The target is a putative ATP-dependent zinc protease domain-containing protein from Hyphomicrobiales.

Target sequence: MKKRVPRSKRLDGREIGWREHVALPELGIASMRAKIDTGARTSALNTDHMERFERNGQHWISFTLPAAGRRSKVRYEAQLEDVRNIKNTGGVAETRPIIKTTMILGKRAWVIEISLADRENMKFDMIVGRTAIRTQRLIVNPGRSYLAGEPIGPAPLESNET

Starting minibinder, 65 residues: QIELLFFDENDSPEVAELVKKAKEFLREQGVTKARAFVFKDKNGKPYLLVFYLDKDGKYKVKRIR

All the structures and binding effects described here are computed predictions, not measurements.

## Design 1: R35N

Does predicted binding go up, go down or stay flat after R35N? It goes down. On the binder's second strand, R35 rests against target I152 and P154 and hydrogen-bonds to the backbone of G153. Asparagine may be too short to do the same job in this setting, but the variant has no reliable pose in which to check. The starting design remains the reference, meaning the best so far and the base for the next replacement.

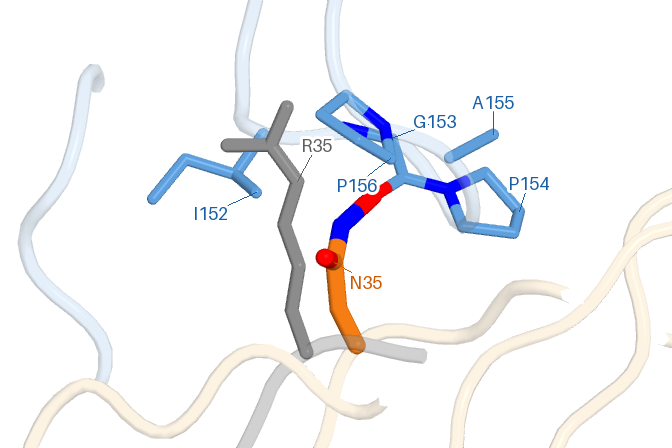
R35N near target I152, G153 and P154, with the old side chain in gray, the new one in orange and target residues in blue. Each close-up shows one of several predicted models, with close polar atoms joined by dashes; a bond that most other predictions lack is treated as absent in the text.

## Design 2: Y52Q/Y59W

Does Y52Q/Y59W raise, lower or preserve binding? It lowers it, according to the prediction. Binder Y52, on the third strand, only grazes target P154, while Y59, on the fourth, lies against target P25, A30 and P154. Tryptophan might crowd those small residues, or glutamine might support the strand less well. The variant's placement is too uncertain to say, and the reference stays.

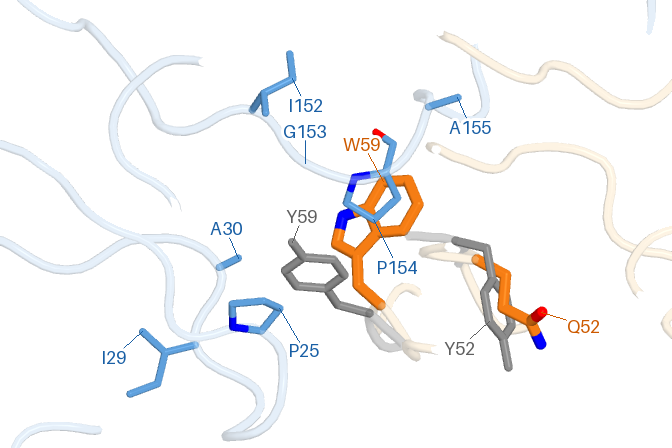
Y52Q/Y59W laid onto the reference pose, near target P25, A30 and P154.

## Design 3: R35Q/F39V

Would R35Q/F39V be preferred over the reference? No, the reference is predicted to bind better. Both replacements shorten second-strand side chains: R35, which meets target I152 through P154, and F39, which sits against target A109 and W110. Lost packing is a plausible cause, but no dependable pose emerges, and neither replacement can be blamed alone.

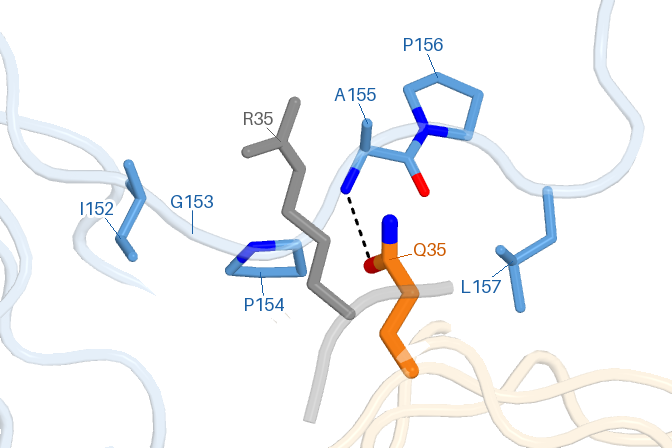
R35Q beside the target stretch from I152 to L157.

## Design 4: F7Y/F51L

In what direction, if any, does F7Y/F51L move predicted binding? Upward. In a binder loop, F7 touches target K107 and I152, whereas tyrosine keeps only K107. On the third strand, F51 contacts target P25, I104 and P154, while leucine settles against G153 and P154.

The smaller leucine may let the target loop lie more comfortably on the binder's sheet, and tyrosine's hydroxyl may suit a spot beside a lysine. The contacts do not reveal which matters. Both replacements carry forward in the new reference.

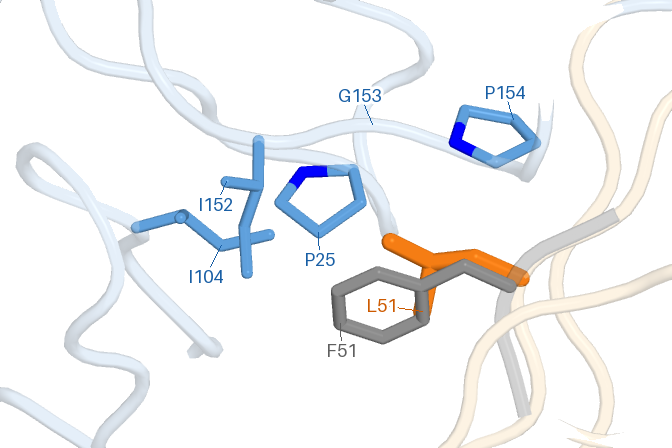
F51L among target P25, I104, G153 and P154.

## Design 5: L53I/Y59L

Does L53I/Y59L improve affinity for the target? No, predicted affinity drops. At position 53 on the third strand, isoleucine keeps leucine's contacts with target P154 and L157, and binder L59 keeps tyrosine's with target P25, A30 and P154. Nearby, binder L51 gains target P25, and contact with target E26 passes from binder L49 to V61. Such similar contacts leave the drop unexplained, though side-chain shape may matter. Neither replacement is kept.

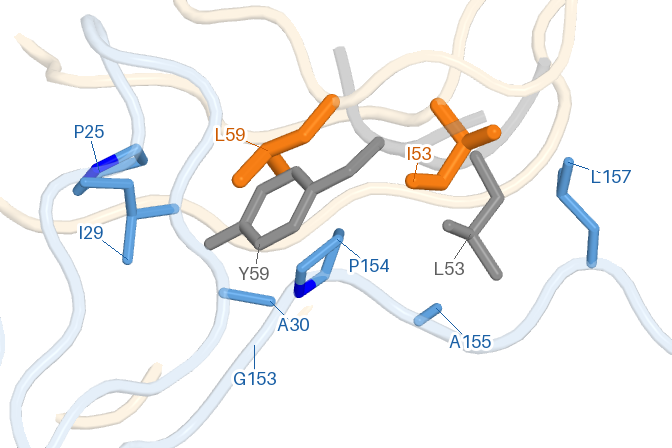
L53I/Y59L with target P25, A30, P154 and L157.

## Design 6: Y7L/L49E

Where does Y7L/L49E land relative to the reference? Far below it in predicted binding. In the reference, binder Y7 leans on target K107, and L49, on the third strand, touches target E26 and T102. Glutamate at 49 would bring a negative charge close to another, while leucine at 7 removes a ring that can lie along the lysine. Either could hurt, and the variant cannot be placed with confidence.

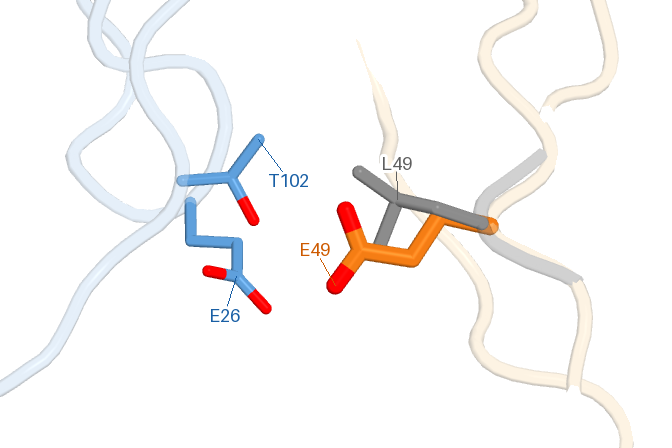
L49E laid onto the reference pose, beside target E26 and T102.

## Design 7: R35N

With F7Y/F51L now in place, is predicted binding up, down or flat after R35N? Up, and by a wide margin. Like the arginine it replaces, N35 touches target I152 and hydrogen-bonds to the backbone of target G153, so the contacts alone do not explain the gain.

This same replacement lowers predicted binding in design 1, where arginine also reaches target P154. Here that contact is already gone, so asparagine may supply the remaining interactions with a shorter chain that is easier to hold still. A replacement's value can depend on the sequence around it. R35N joins the reference.

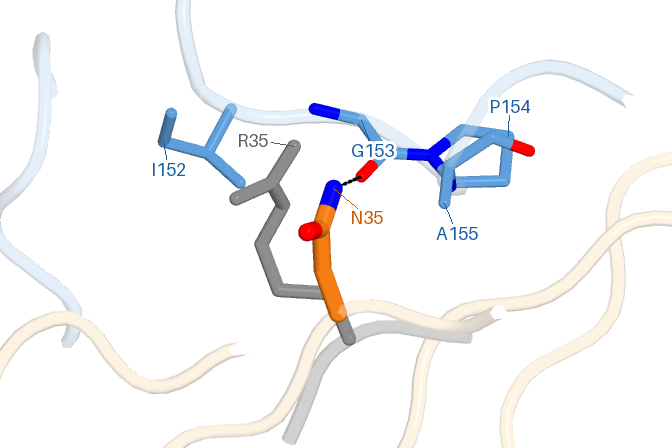
R35N beside target I152, G153, P154 and A155.

## Design 8: K33R

Is K33R expected to raise, lower or preserve binding? It roughly preserves it. On the second strand, K33 rests on target A155, while arginine only brushes A155, P156 and E158. The positive charge remains and no firm interaction appears, which fits the lack of change. The reference keeps lysine.

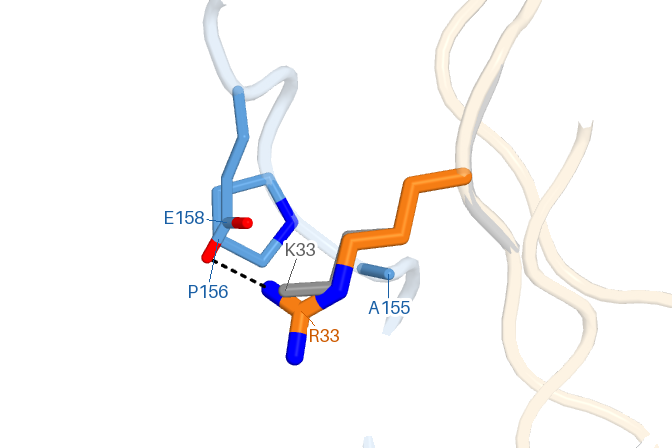
K33R near target A155, P156 and E158, with the old binder laid onto the new pose.

## Design 9: F37E/Y52F

Would F37E/Y52F be a better choice for engaging the target? No, the reference is predicted to bind far better. Binder F37, on the second strand, fills a hydrophobic patch formed by target I104, A109 and I152, whereas binder Y52 hardly reaches target P154. Burying a charge in that patch is the likelier problem, although the replacements come together and the variant finds no convincing pose.

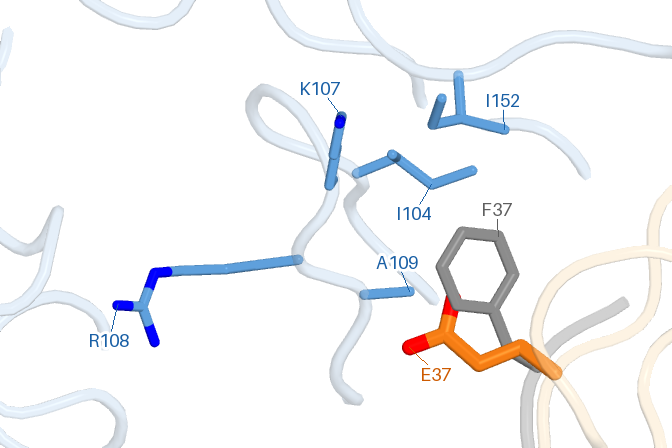
F37E laid onto the reference pose, among target I104, A109 and I152.

## Design 10: F39Y/Y52W

Which way, if any, does F39Y/Y52W move modelled binding? Sharply downward. Binder F39 contacts target T102, A109, W110 and V111. Tyrosine adds a hydrogen bond to the A109 backbone but gives up T102 and V111. Binder N35 also loses its packing against target I152, and binder L49 loses target E26.

Tryptophan at 52, like tyrosine, only skims target P154. Accommodating the new hydroxyl at 39 may cost more than its hydrogen bond returns, though this pair cannot establish that. Both replacements are dropped.

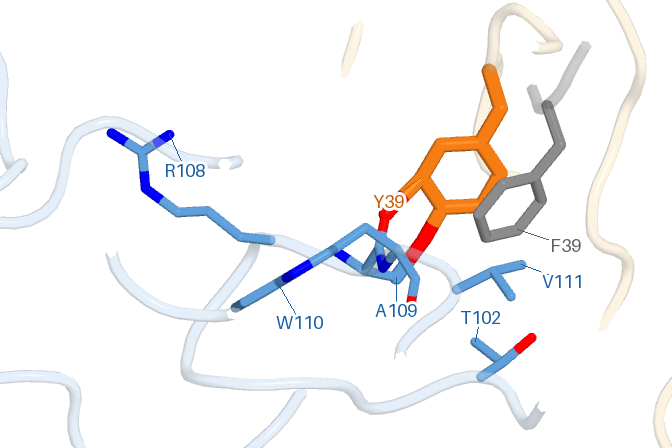
F39Y with target T102, A109, W110 and V111.

## Design 11: K33R/F39L

Does affinity improve with K33R/F39L? Yes, predicted affinity improves. Leucine at 39 keeps only target A109 from phenylalanine's partners. Meanwhile, arginine at 33 trades lysine's contact with target A155 for P156 and E158, and hydrogen-bonds to the L157 backbone. Binder F37 also picks up target K107 and R108.

Since K33R alone changes little in design 8, the gain appears to need F39L, by itself or together with arginine. Perhaps the smaller side chain lets the rest of the strand seat better. This pair becomes part of the reference.

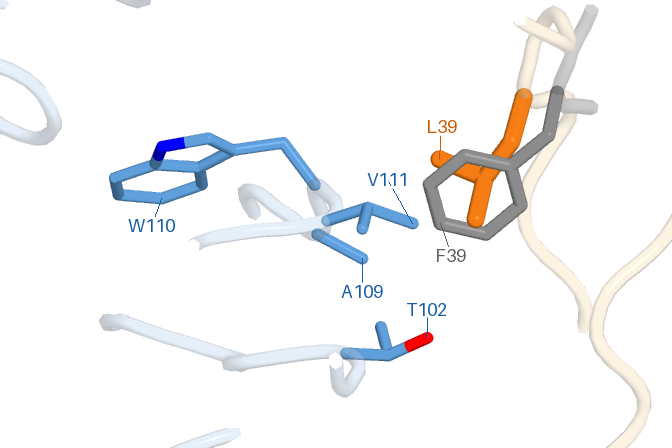
F39L with target T102, A109, W110 and V111.

## Design 12: Y59F

Where does Y59F stand against the reference? About on par in predicted binding. Without the hydroxyl, the ring still lies against target P25, A30 and P154, losing only G153. That suggests the ring does most of tyrosine's work on this nonpolar surface. The reference retains Y59.

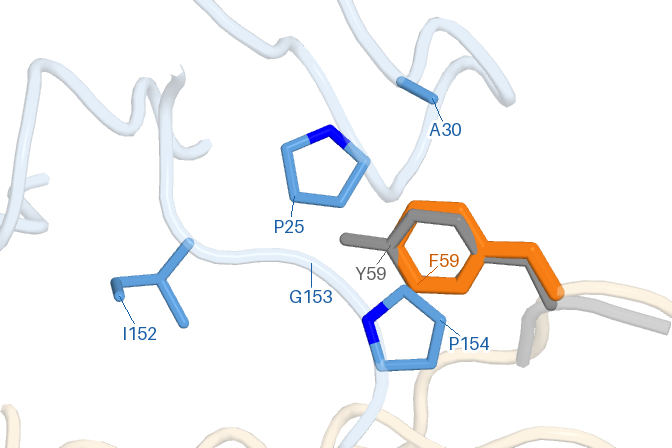
Y59F beside target P25, A30, G153 and P154.

## Design 13: Y52W

Up, down or flat: how does computed binding respond to Y52W alone? It is essentially flat. Tyrosine grazes target P154, and tryptophan makes only glancing contact with P154 and A155, so the extra bulk seems to add little. This points toward F39Y as the trouble in design 10, although the reference has changed since then. Y52 stays.

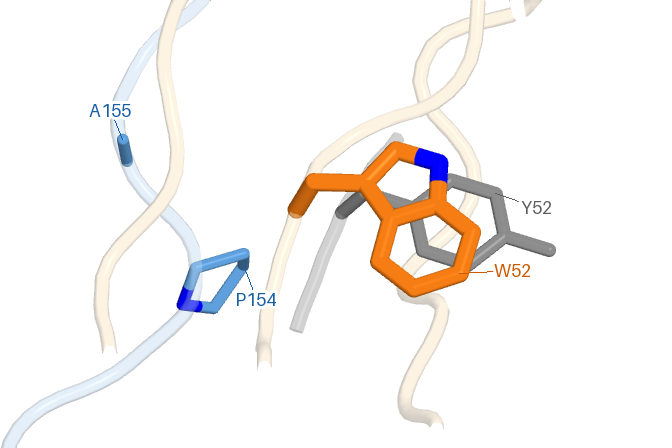
Y52W near target P154 and A155.

## Design 14: R33Q/F37I

Does R33Q/F37I strengthen, weaken or preserve predicted binding? It weakens it greatly. Glutamine at 33 loses the hydrogen bond to target L157 and the contact with E158, and just brushes P156. Isoleucine at 37 holds target I104 and A109 but no longer reaches K107, R108 or I152. Binder V61 also loses target E26.

Both positions give up contacts, so the blame may be shared. Still, the shrunken footprint at 37 suggests that a hydrophobic side chain also needs enough breadth to span this patch.

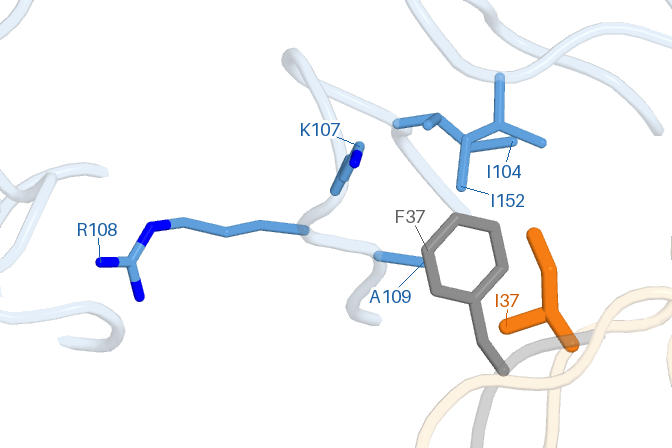
F37I among target I104, K107, R108, A109 and I152.

## Design 15: R33A/L51Q

Would R33A/L51Q be favored over the reference? No, the reference has the better predicted binding. Alanine at 33 makes no lasting contact in place of arginine's hold on target P156 through E158. Glutamine at 51 keeps target G153 and P154 and hydrogen-bonds to the I152 backbone, but loses leucine's packing against I104 and I152. Binder Y59 gains target G28. The new interactions apparently fail to repay the losses at one or both positions.

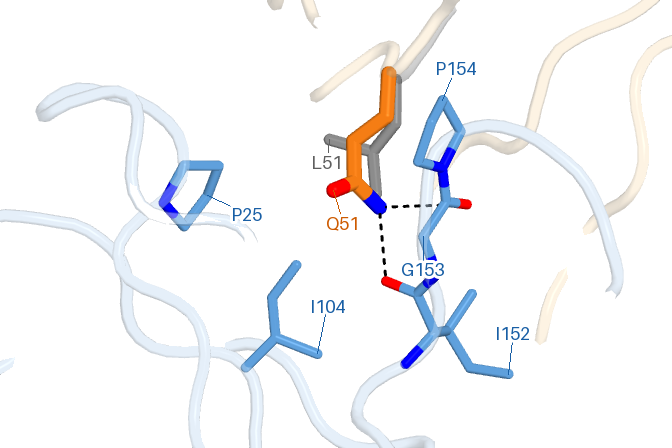
L51Q with target I104, I152, G153 and P154.

## Design 16: Y7I/V61I

In which direction, if either, does Y7I/V61I shift expected binding? Downward. Isoleucine at 7 has no stable contact with the target. Tyrosine's partners, target K107 and I152, now meet binder F6, while binder F37 loses target K107 and R108.

On the fourth strand, I61 touches target P25 and E26 just as valine does, and binder R63 adds packing against E26. The rearrangement around position 7 looks the likelier cause, though it is not isolated. The reference is unchanged.

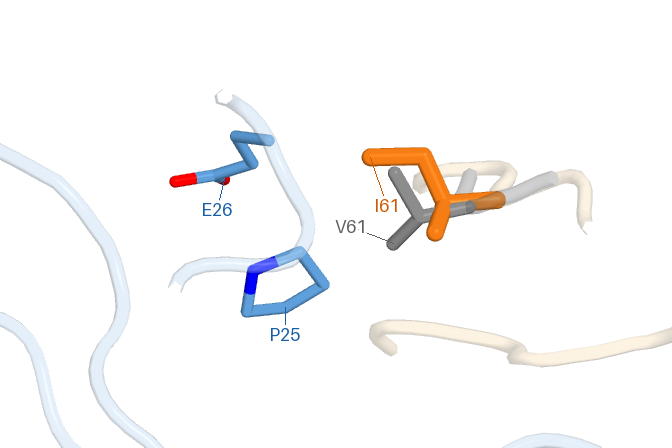
V61I beside target P25 and E26.

## Design 17: R33M/Y59R

Does R33M/Y59R improve the binder's affinity? No, predicted affinity holds about steady. Methionine at 33 loses the hydrogen bond to target L157 and only skims P156 and E158. Arginine at 59 keeps target A30 and P154 but loses P25 and G153. The binder also shifts its pose, which may compensate, since the lost contacts alone do not explain an even result. Neither replacement carries forward.

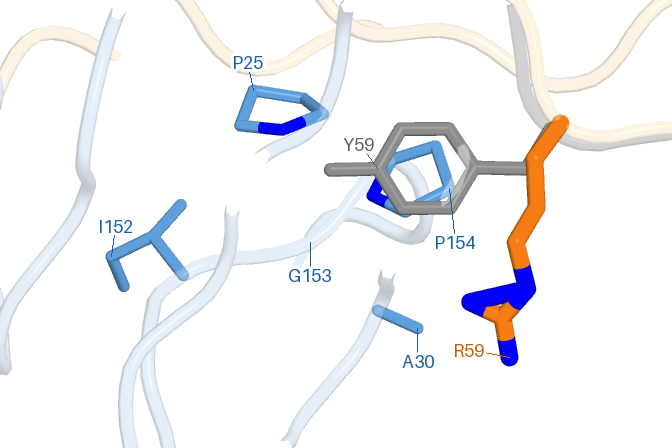
Y59R near target P25, A30, G153 and P154.

## What this target wants

The best design overall is design 11, which carries F7Y/K33R/R35N/F39L/F51L. It has a confidently modelled interface and is predicted to bind far better than the start.

Final sequence: QIELLFYDENDSPEVAELVKKAKEFLREQGVTRANAFVLKDKNGKPYLLVLYLDKDGKYKVKRIR

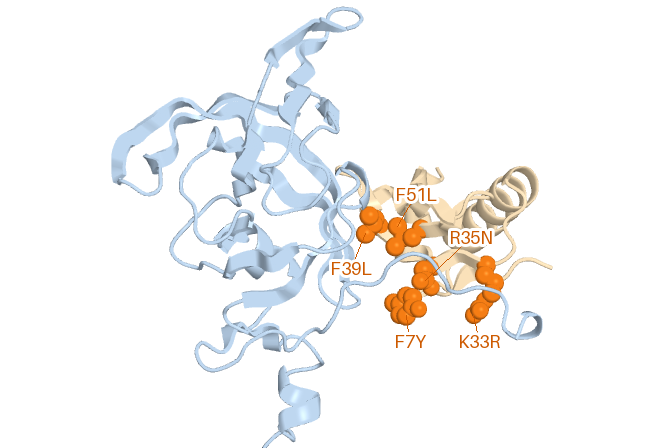
The final complex, with the target in pale blue, the binder in pale orange and side chains that differ from the start as orange spheres.

The predictions favor a largely hydrophobic sheet laid against the target's strands and its I152 to E158 loop. At the center, they favor a broad aromatic ring at binder position 37, spanning target I104, K107, R108, A109 and I152, with compact leucines at binder positions 39 and 51. Binder L49, L53 and V61 extend the packing, and tyrosine at 7 covers target K107 and I152. At binder position 59, tyrosine and phenylalanine serve about equally against target P25, A30 and P154.

Among the polar contacts, binder N35 bonds to the target G153 backbone, though it is favored only once F7Y/F51L is present. Binder R33 bonds to the target L157 backbone, but design 17 suggests that this bond is dispensable. Binder R63 forms a salt bridge with target E26, whose value is untested, and binder position 52 seems to contribute little.

The predictions argue against acidic residues at binder positions 37 and 49, aliphatic side chains in place of the rings at 7, 37 and 59, and trading hydrophobic packing for a hydrogen bond at 39 or 51. Each of those cautions is inferred from paired replacements, so it is less certain than the outcome for the pair.